# Side-chain swaps in a nanobody against toxin Doc

Target, toxin Doc: MAVEYIEPEQALALITKLGLHVRDEGLLFSALARPPAGMFGVDAYPSFEEKAAALISSLAQNHALFDGNKRISLYLTFIFIELNGFTVTFTNDEAFDLVLAVAQSRMDLTEIAQTIAAHIR

Starting nanobody, numbered sequentially along the chain: QVQLQESGGGLVQPGGSLRLSCAASGFPSSNFGMSWVRQAPGEGREWVSSIFSFEDLTYYADSVKGRFTIARDNVKNTLYLLMDSLKSDDTAVYYCARGASYGRRFSSWGQGTQVTVSS

This is the structural model for those sequences.
């Protein structure tokens, strides 16, 4: 089945709902464009879990918001997972540990994707 | 075990209002994304609106934005679609579905409730 992606308007609506503020819309939209990215007709992130990993890492690391970049990266990634028919099974502690490790660049894409795969149903 | 039962459909004149209900059983609907999807005669299914499990974030198809409101009552385990300013183009069978997808990734469906908008 085709993967469904977050639209920019949806990300902006969530940011507003959380009381957060965009610092750089270009960085935000660039992060949203990572999951569908590809070159020469080949997806850069072929699996759903790799697409989710690309999303969370880009959002957690590129500082698109003045504050709350880790929080928005988790919530948009969870929205992406729900959009595609999965249920997120992370506890709050597991989610926090994941995004902290991602933001600190302590996990590569494969490790992030494997962690996501283990916490969706 | 998972069951969804829609109700509240009917015949209404253009400009009228309806409230659709979807009683959920067998799962706590607050833990899932939930959606309304509709199917007009002779057409494919069209996503109408979703509410996500996170922060009750809501999204709407452009065709219904500003006129329809999705809501849920977690105590009653019930999803609602409040429809205002109804048009003939809104005539369809309306389905409640478990999932927050824009169209194709729903794990469970109800039987549907008919909404007919005609003068």
């Amino acid at each position: 089945m085709a993967v469904e992606y977050i639209e920019p308007e949806q990300a902006l609506a969530l940011i507003t709902k959380l009381g957060l503020h965009v610092r750089d819309e270009g960085l935000l939209f660039s992060a949203l464009a990572r999951p569908p990215a590809g070159m020469f007709g080949v997806d850069a992130y072929p699996s759903f879990e790799e697409k989710a990993a690309a999303l969370i890492s880009s959002l957690a690391q590129n500082h698109a918001l003045f504050d709350g970049n880790k929080r928005i990266s988790l919530y948009l990634t969870f929205i992406f997972i729900e959009l595609n028919g999965f249920t997120v099974t992370f506890t709050n502690d597991e989610a926090f540990d994941l995004v902290l490790a991602v933001a600190q660049s302590r996990m590569d894409l494969t490790e992030i994707a494997q962690t996501i795969a283990a916490h969706i149903r | 075990q998972v069951q969804l039962q829609e109700s509240g459909g009917g015949l209404v004149q253009p400009g009228g209002s309806l409230r659709l209900s979807c009683a959920a059983s067998g799962f706590p609907s607050s833990n899932f994304g939930m959606s309304w999807v509709r199917q007009a005669p002779g057409e494919g299914r069209e996503w109408v609106s979703s509410i996500f499990s996170f922060e009750d974030l809501t999204y709407y198809a452009d065709s219904v934005k500003g006129r329809f409101t999705i809501a849920r009552d977690n105590v009653k385990n019930t999803l609602y679609l409040l429809m205002d300013s109804l048009k003939s183009d809104d005539t369809a069978v309306y389905y409640c579905a478990r999932g927050a997808s824009y169209g194709r990734r729903f794990s469970s469906w109800g039987q549907g409730t008919q909404v007919t908008v005609s003068s």

All structures and outcomes below were computed predictions, not laboratory measurements.

## Step 1: G33N+R105S

Introduced into the binder, G33N+R105S gave a predicted affinity that was severely compromised. Gly33 in CDR1 had grazed target Glu82, and Arg105 in CDR3 had rested against target Met1. The variant could not be placed reliably, so no new contacts explained the loss. The starting sequence remained the working design.

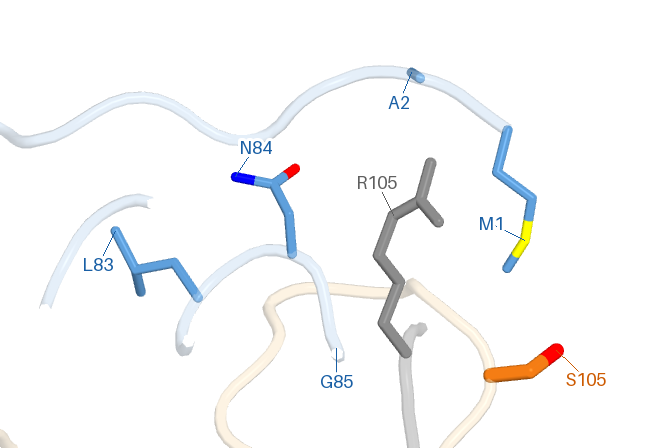
R105S overlaid on the earlier pose, with the old side chain gray, the new one orange, and target Met1, Ala2 and Asn84 blue. Each close-up shows one of several predicted models, with close polar atoms joined by dashes; only those that persist from model to model count as bonds in the text.

## Step 2: F54D+R104E

Predicted binding after F54D+R104E deteriorated sharply. Phe54 in CDR2 had lain against target Phe78, Glu82 and Val88, while Arg104 in CDR3 had skimmed target Met1 and Glu4. No dependable pose emerged, and both swaps were dropped. Each brought a carboxylate near a target glutamate, making repulsion a plausible cause.

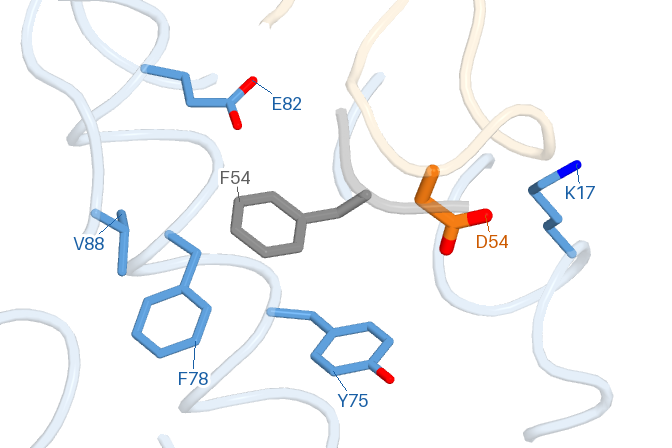
F54D overlaid on the earlier pose, near target Phe78, Glu82 and Val88.

## Step 3: Y102R

With Y102R, computed affinity increased greatly. Tyr102 in CDR3 had leaned on target Glu4 and hydrogen-bonded to target Gln10. Arginine instead formed a salt bridge and a backbone hydrogen bond with Glu4, suggesting that a long, positive side chain suited this acidic loop. Binder Phe54 and Tyr59 also gained contact with target Ile79 and Leu83, respectively. The swap entered the working design.

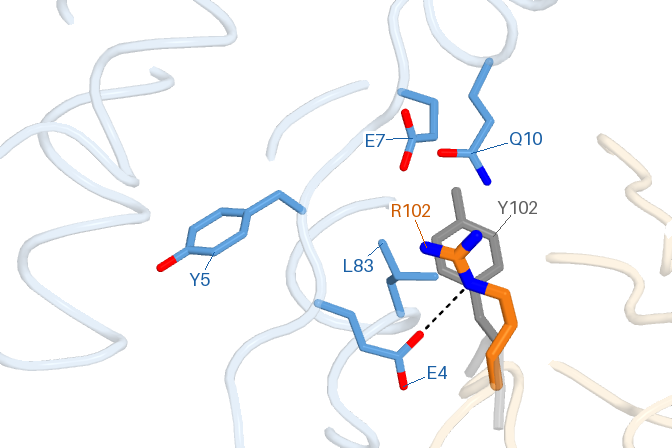
Y102R beside target Glu4, Glu7 and Gln10.

## Step 4: F52Y+S53D

F52Y+S53D was predicted to be a major impairment. In CDR2, Phe52 had covered the helical target residues Ile79, Glu82 and Leu83, and Ser53 had hydrogen-bonded to Glu82 through backbone and side chain. The variant had no trustworthy pose and was discarded. Aspartate may have repelled Glu82, although its effect was not isolated.

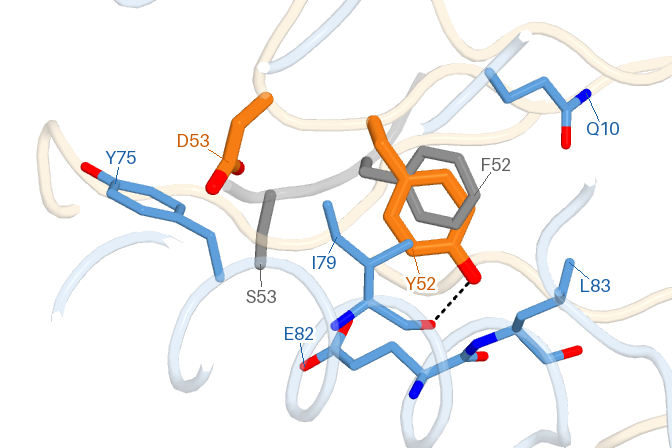
F52Y+S53D with target Ile79, Glu82 and Leu83.

## Step 5: R102N

Introduced into the binder, R102N gave a lower modelled affinity. The short, neutral asparagine only brushed target Glu4 and Leu83, losing the salt bridge and backbone hydrogen bond. Binder Tyr59 also left Leu83, and a new contact between binder Arg105 and target Asn84 apparently failed to compensate. Arginine stayed.

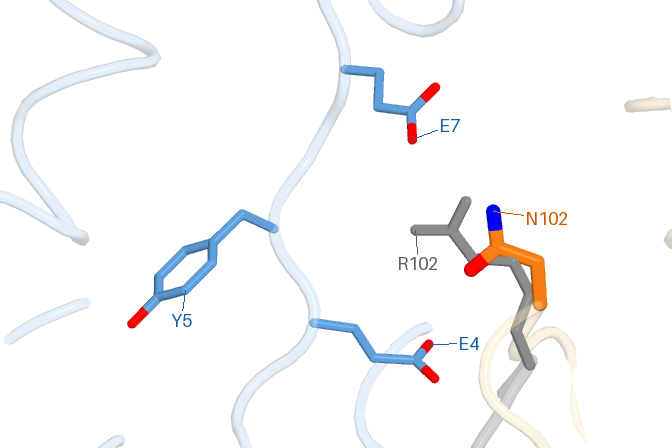
R102N near target Glu4, Tyr5 and Glu7.

## Step 6: F52Y+E55W

Computed binding after F52Y+E55W deteriorated. Binder Tyr52 kept target Ile79 and Glu82 but lost Leu83. Glu55 in CDR2 had lain among target Leu14, Lys17, Leu18 and Tyr75, whereas tryptophan met Leu74, Tyr75 and Phe78. Binder Arg102 gained hydrogen bonds, but the salt bridge from binder Lys65 to target Glu9 disappeared. The added bulk may have disturbed the fit against the helices. Neither swap was kept.

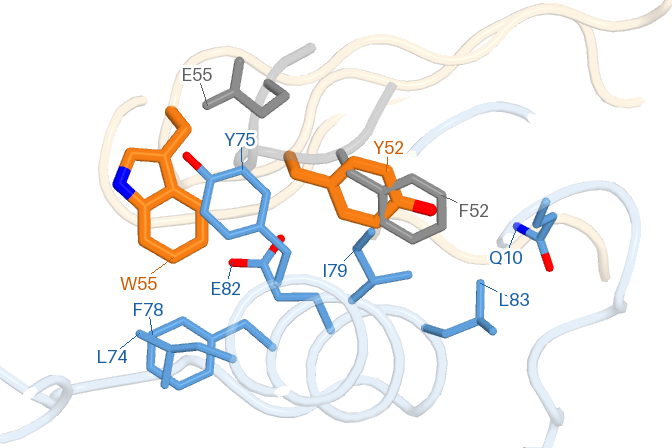
F52Y+E55W among target Leu74, Tyr75, Phe78 and Ile79.

## Step 7: N31P+E55T

With N31P+E55T, expected affinity decreased steeply. Asn31 in CDR1 had made only glancing contact with target Glu82. Proline may have distorted that binder loop, or threonine may have been too short to span target Leu14, Lys17, Leu18 and Tyr75. Without a reliable pose, both readings remained conjecture. The pair was dropped.

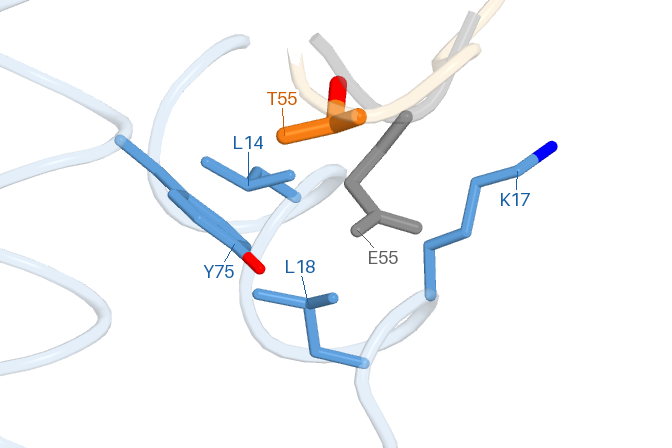
E55T beside target Leu14, Lys17, Leu18 and Tyr75.

## Step 8: F54V+G103L

F54V+G103L was a predicted improvement. Binder Val54 retained target Phe78 and Ile79 and exchanged Glu82 and Val88 for Tyr75. In CDR3, Leu103 preserved glycine's backbone hydrogen bond to target Glu4 and added packing against that residue. Either a compact nonpolar group on the helix or the extra surface on the loop could have helped, and both joined the working design.

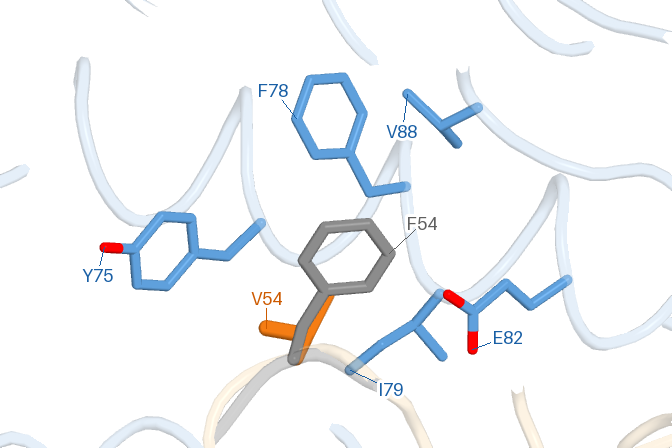
F54V against target Tyr75, Phe78 and Ile79.

## Step 9: R102H+R105G

Introducing R102H+R105G compromised the predicted affinity. Binder Arg102 had been making salt bridges to target Glu4 and Glu7 and a hydrogen bond to the Tyr5 backbone; the shorter, largely neutral histidine scarcely reached Glu4. Binder Gly105 lost arginine's hold on target Met1 and the Ala2 backbone. Binder Arg104 took over the Ala2 bond, apparently too little compensation, and both swaps were rejected.

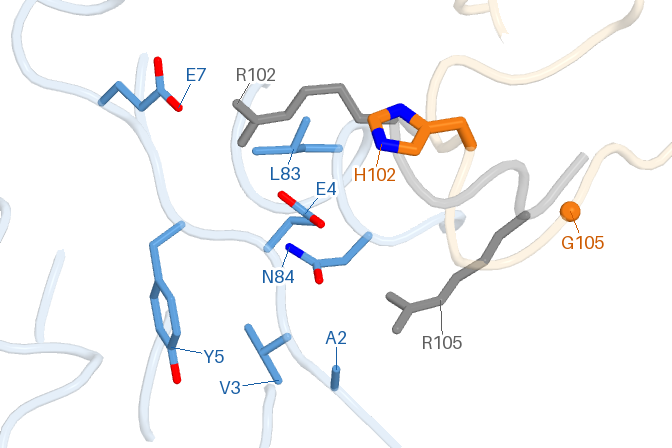
R102H+R105G near target Ala2, Glu4, Tyr5 and Glu7.

## Step 10: F32Y+F106Y

Modelled binding after F32Y+F106Y improved. In CDR1, Tyr32 rested on target Thr87 as phenylalanine had, and added a hydrogen bond to target Arg121. Position 106 in CDR3 made no lasting target contact in either form, so the Tyr32 hydroxyl offered a plausible, though unisolated, explanation. Both swaps were carried forward.

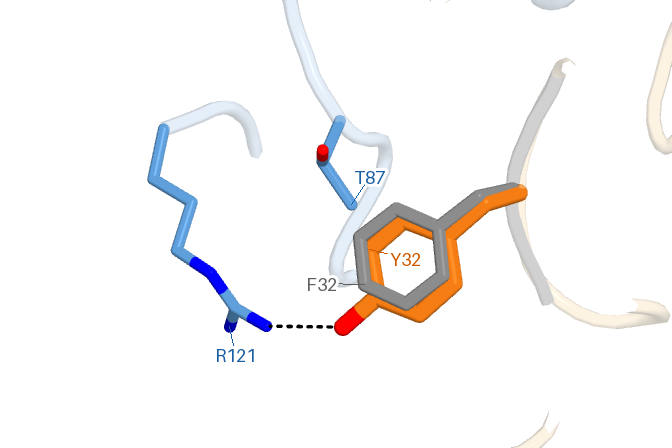
F32Y with target Thr87 and Arg121.

## Step 11: Y59D+R104L

With Y59D+R104L, predicted affinity increased. In CDR2, position 59 traded tyrosine's contact with target Leu83 for a hydrogen bond to target Gln10, whose amide is a natural partner for a carboxylate. Binder position 104 had no persistent target contact before or after, so any contribution from it went unexplained. Both entered the working design.

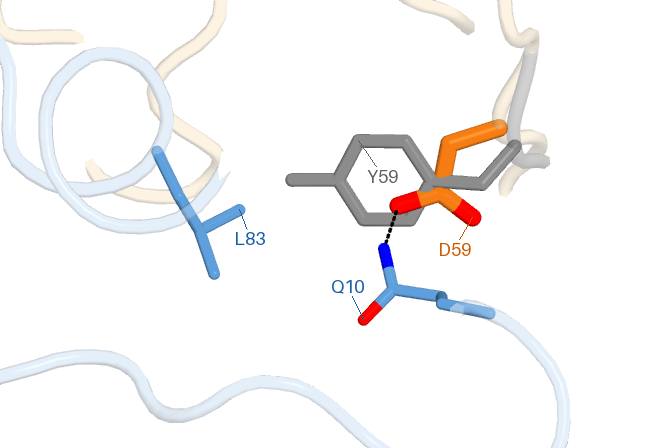
Y59D near target Gln10 and Leu83.

## Step 12: S101E+R105K

S101E+R105K was computed to be a severe impairment. Ser101 in CDR3 had lightly touched target Glu82, Leu83 and Gly85, whereas glutamate pressed against Asn84 and Gly85, perhaps adding unwelcome bulk and charge at the helix end. Binder Lys105 lost the hydrogen bond to target Ala2 and only grazed Met1, while binder Val54 left target Phe78. Neither swap was retained.

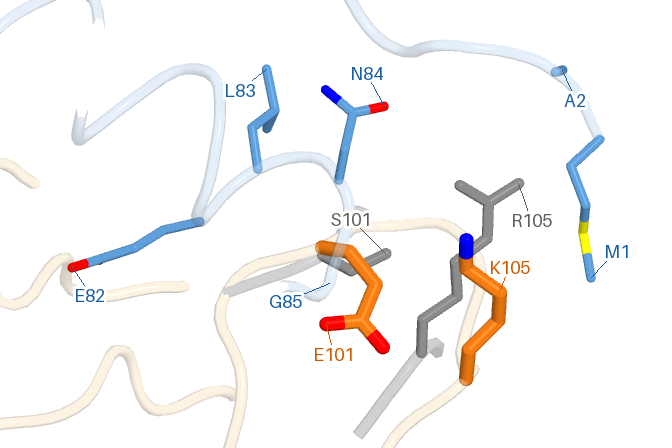
S101E+R105K beside target Met1, Ala2, Asn84 and Gly85.

## Step 13: S101N+R102P

Introduced into the binder, S101N+R102P gave a far lower expected affinity. Binder Arg102 had linked target Glu4, Gln10 and Leu83. Proline has neither a charge nor a backbone NH, and may also have reshaped CDR3. No credible pose was obtained, and the asparagine's role remained unknown. The working design stood.

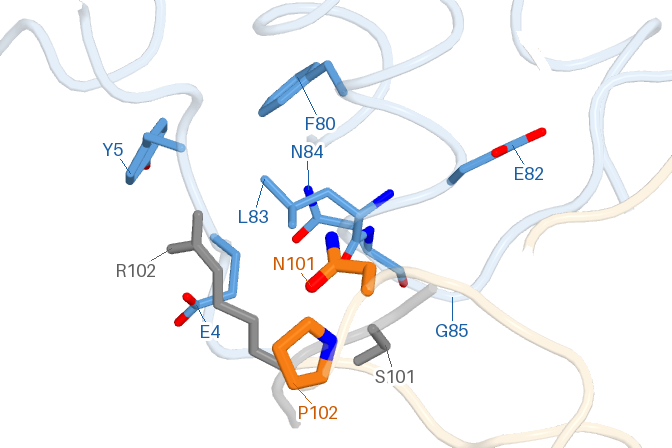
S101N+R102P overlaid on the earlier pose, near target Glu4, Glu82 and Leu83.

## Step 14: L57F+R105K

Predicted binding after L57F+R105K remained comparable. In CDR2, Phe57 kept leucine's contacts with target Ala13, Leu14 and Ile79 and added Gln10. Binder Lys105 lost target Met1 but this time held the Ala2 backbone. Gains and losses may have cancelled, and neither swap was adopted. The apparent tolerance of lysine pointed to S101E as the likelier liability in step 12.

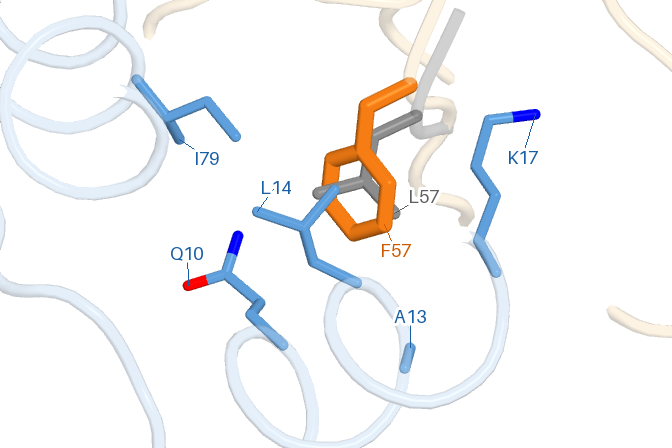
L57F against target Gln10, Ala13, Leu14 and Ile79.

## Step 15: P28T+L57F

P28T+L57F was predicted to make little difference. Position 28 in CDR1 made no stable target contact with either residue. Binder Phe57 again reached target Gln10, while binder Glu55 gained a hydrogen bond to target Tyr75 and lost contact with Leu14. The larger ring seemed tolerated without clear benefit, and the working design was unchanged.

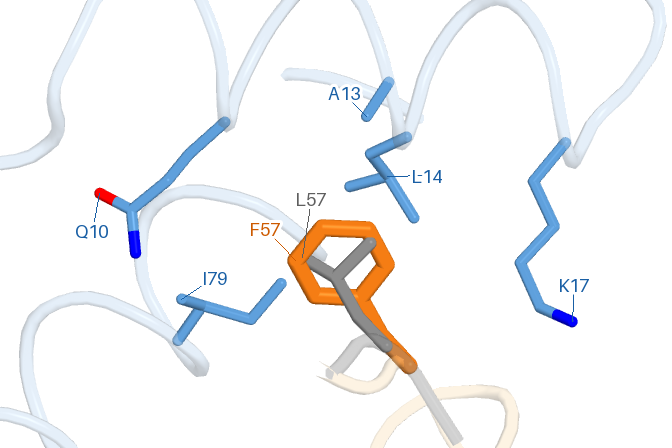
L57F with target Gln10, Ala13, Leu14 and Lys17.

## Step 16: F52W+L103G

With F52W+L103G, modelled affinity decreased greatly. Like tyrosine in step 6, binder Trp52 met target Ile79 and Glu82 but not Leu83, hinting at limited room. Binder Gly103 offered target Glu4 a backbone hydrogen bond in place of leucine's packing, and binder Val54 lost target Phe78. Either swap could have been responsible, and both were dropped.

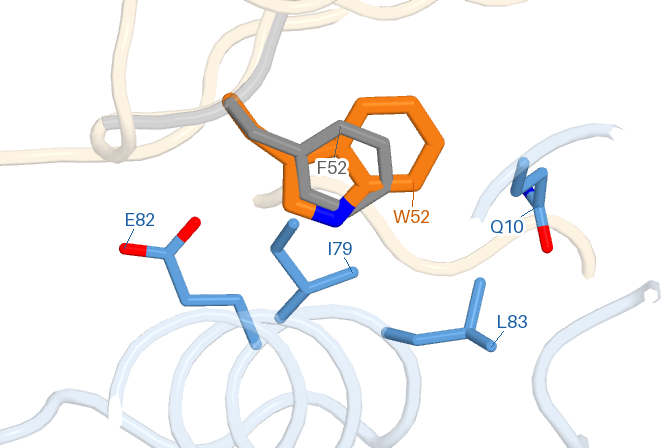
F52W beside target Ile79, Glu82 and Leu83.

## Step 17: R102L+L103I

R102L+L103I was a large predicted impairment. Binder Leu102 made only a backbone hydrogen bond to target Glu4, giving up the salt bridge and the Gln10 and Leu83 contacts. Binder Ile103 still lay against Glu4, but CDR2 lost packing with target Glu82 and Phe78. Losing arginine was the likelier cause, given step 5, and neither swap was kept.

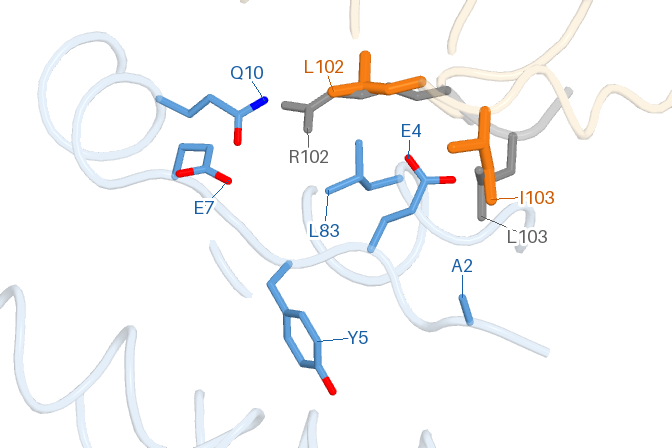
R102L+L103I near target Glu4, Gln10 and Leu83.

## The final design and the target's preferences

The best design was that of step 11, carrying F32Y+F54V+Y59D+Y102R+G103L+R104L+F106Y. Its predicted binding was far better than the starting nanobody's, and its interface was modelled with confidence.

Final sequence: QVQLQESGGGLVQPGGSLRLSCAASGFPSSNYGMSWVRQAPGEGREWVSSIFSVEDLTDYADSVKGRFTIARDNVKNTLYLLMDSLKSDDTAVYYCARGASRLLRYSSWGQGTQVTVSS

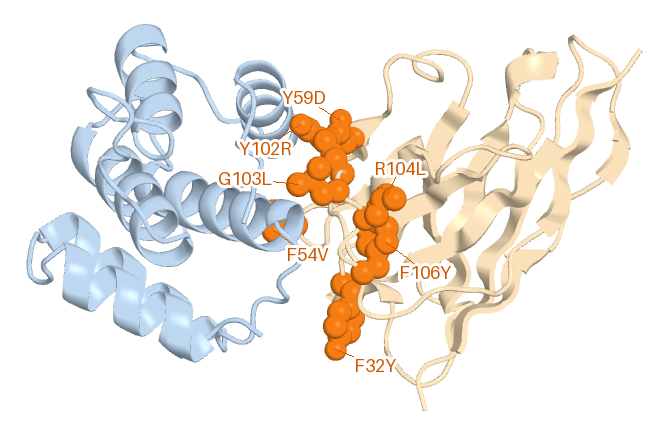
The final complex, with the target pale blue, the binder pale orange and side chains differing from the start as orange spheres.

The predictions most clearly favored arginine at binder position 102, paired with target Glu4; this was the only position varied alone. Nearby in CDR3, they favored designs with leucine at 103 against Glu4 and a long, basic residue at 105 reaching the target's N-terminus.

Against the target helices, the favored CDR2 had phenylalanine at 52, serine at 53 bonded to target Glu82, nonpolar valine at 54, glutamate at 55 near target Lys17, and leucine or phenylalanine at 57. Hydrogen bonds from binder Asp59 to target Gln10 and from binder Tyr32 to target Arg121 accompanied further gains.

The predictions disfavored replacing binder Arg102. On the weaker evidence of paired swaps, they also disfavored acidic residues at binder positions 53, 54 and 101, all near target Glu82, as well as larger aromatics at 52 and tryptophan or threonine at 55.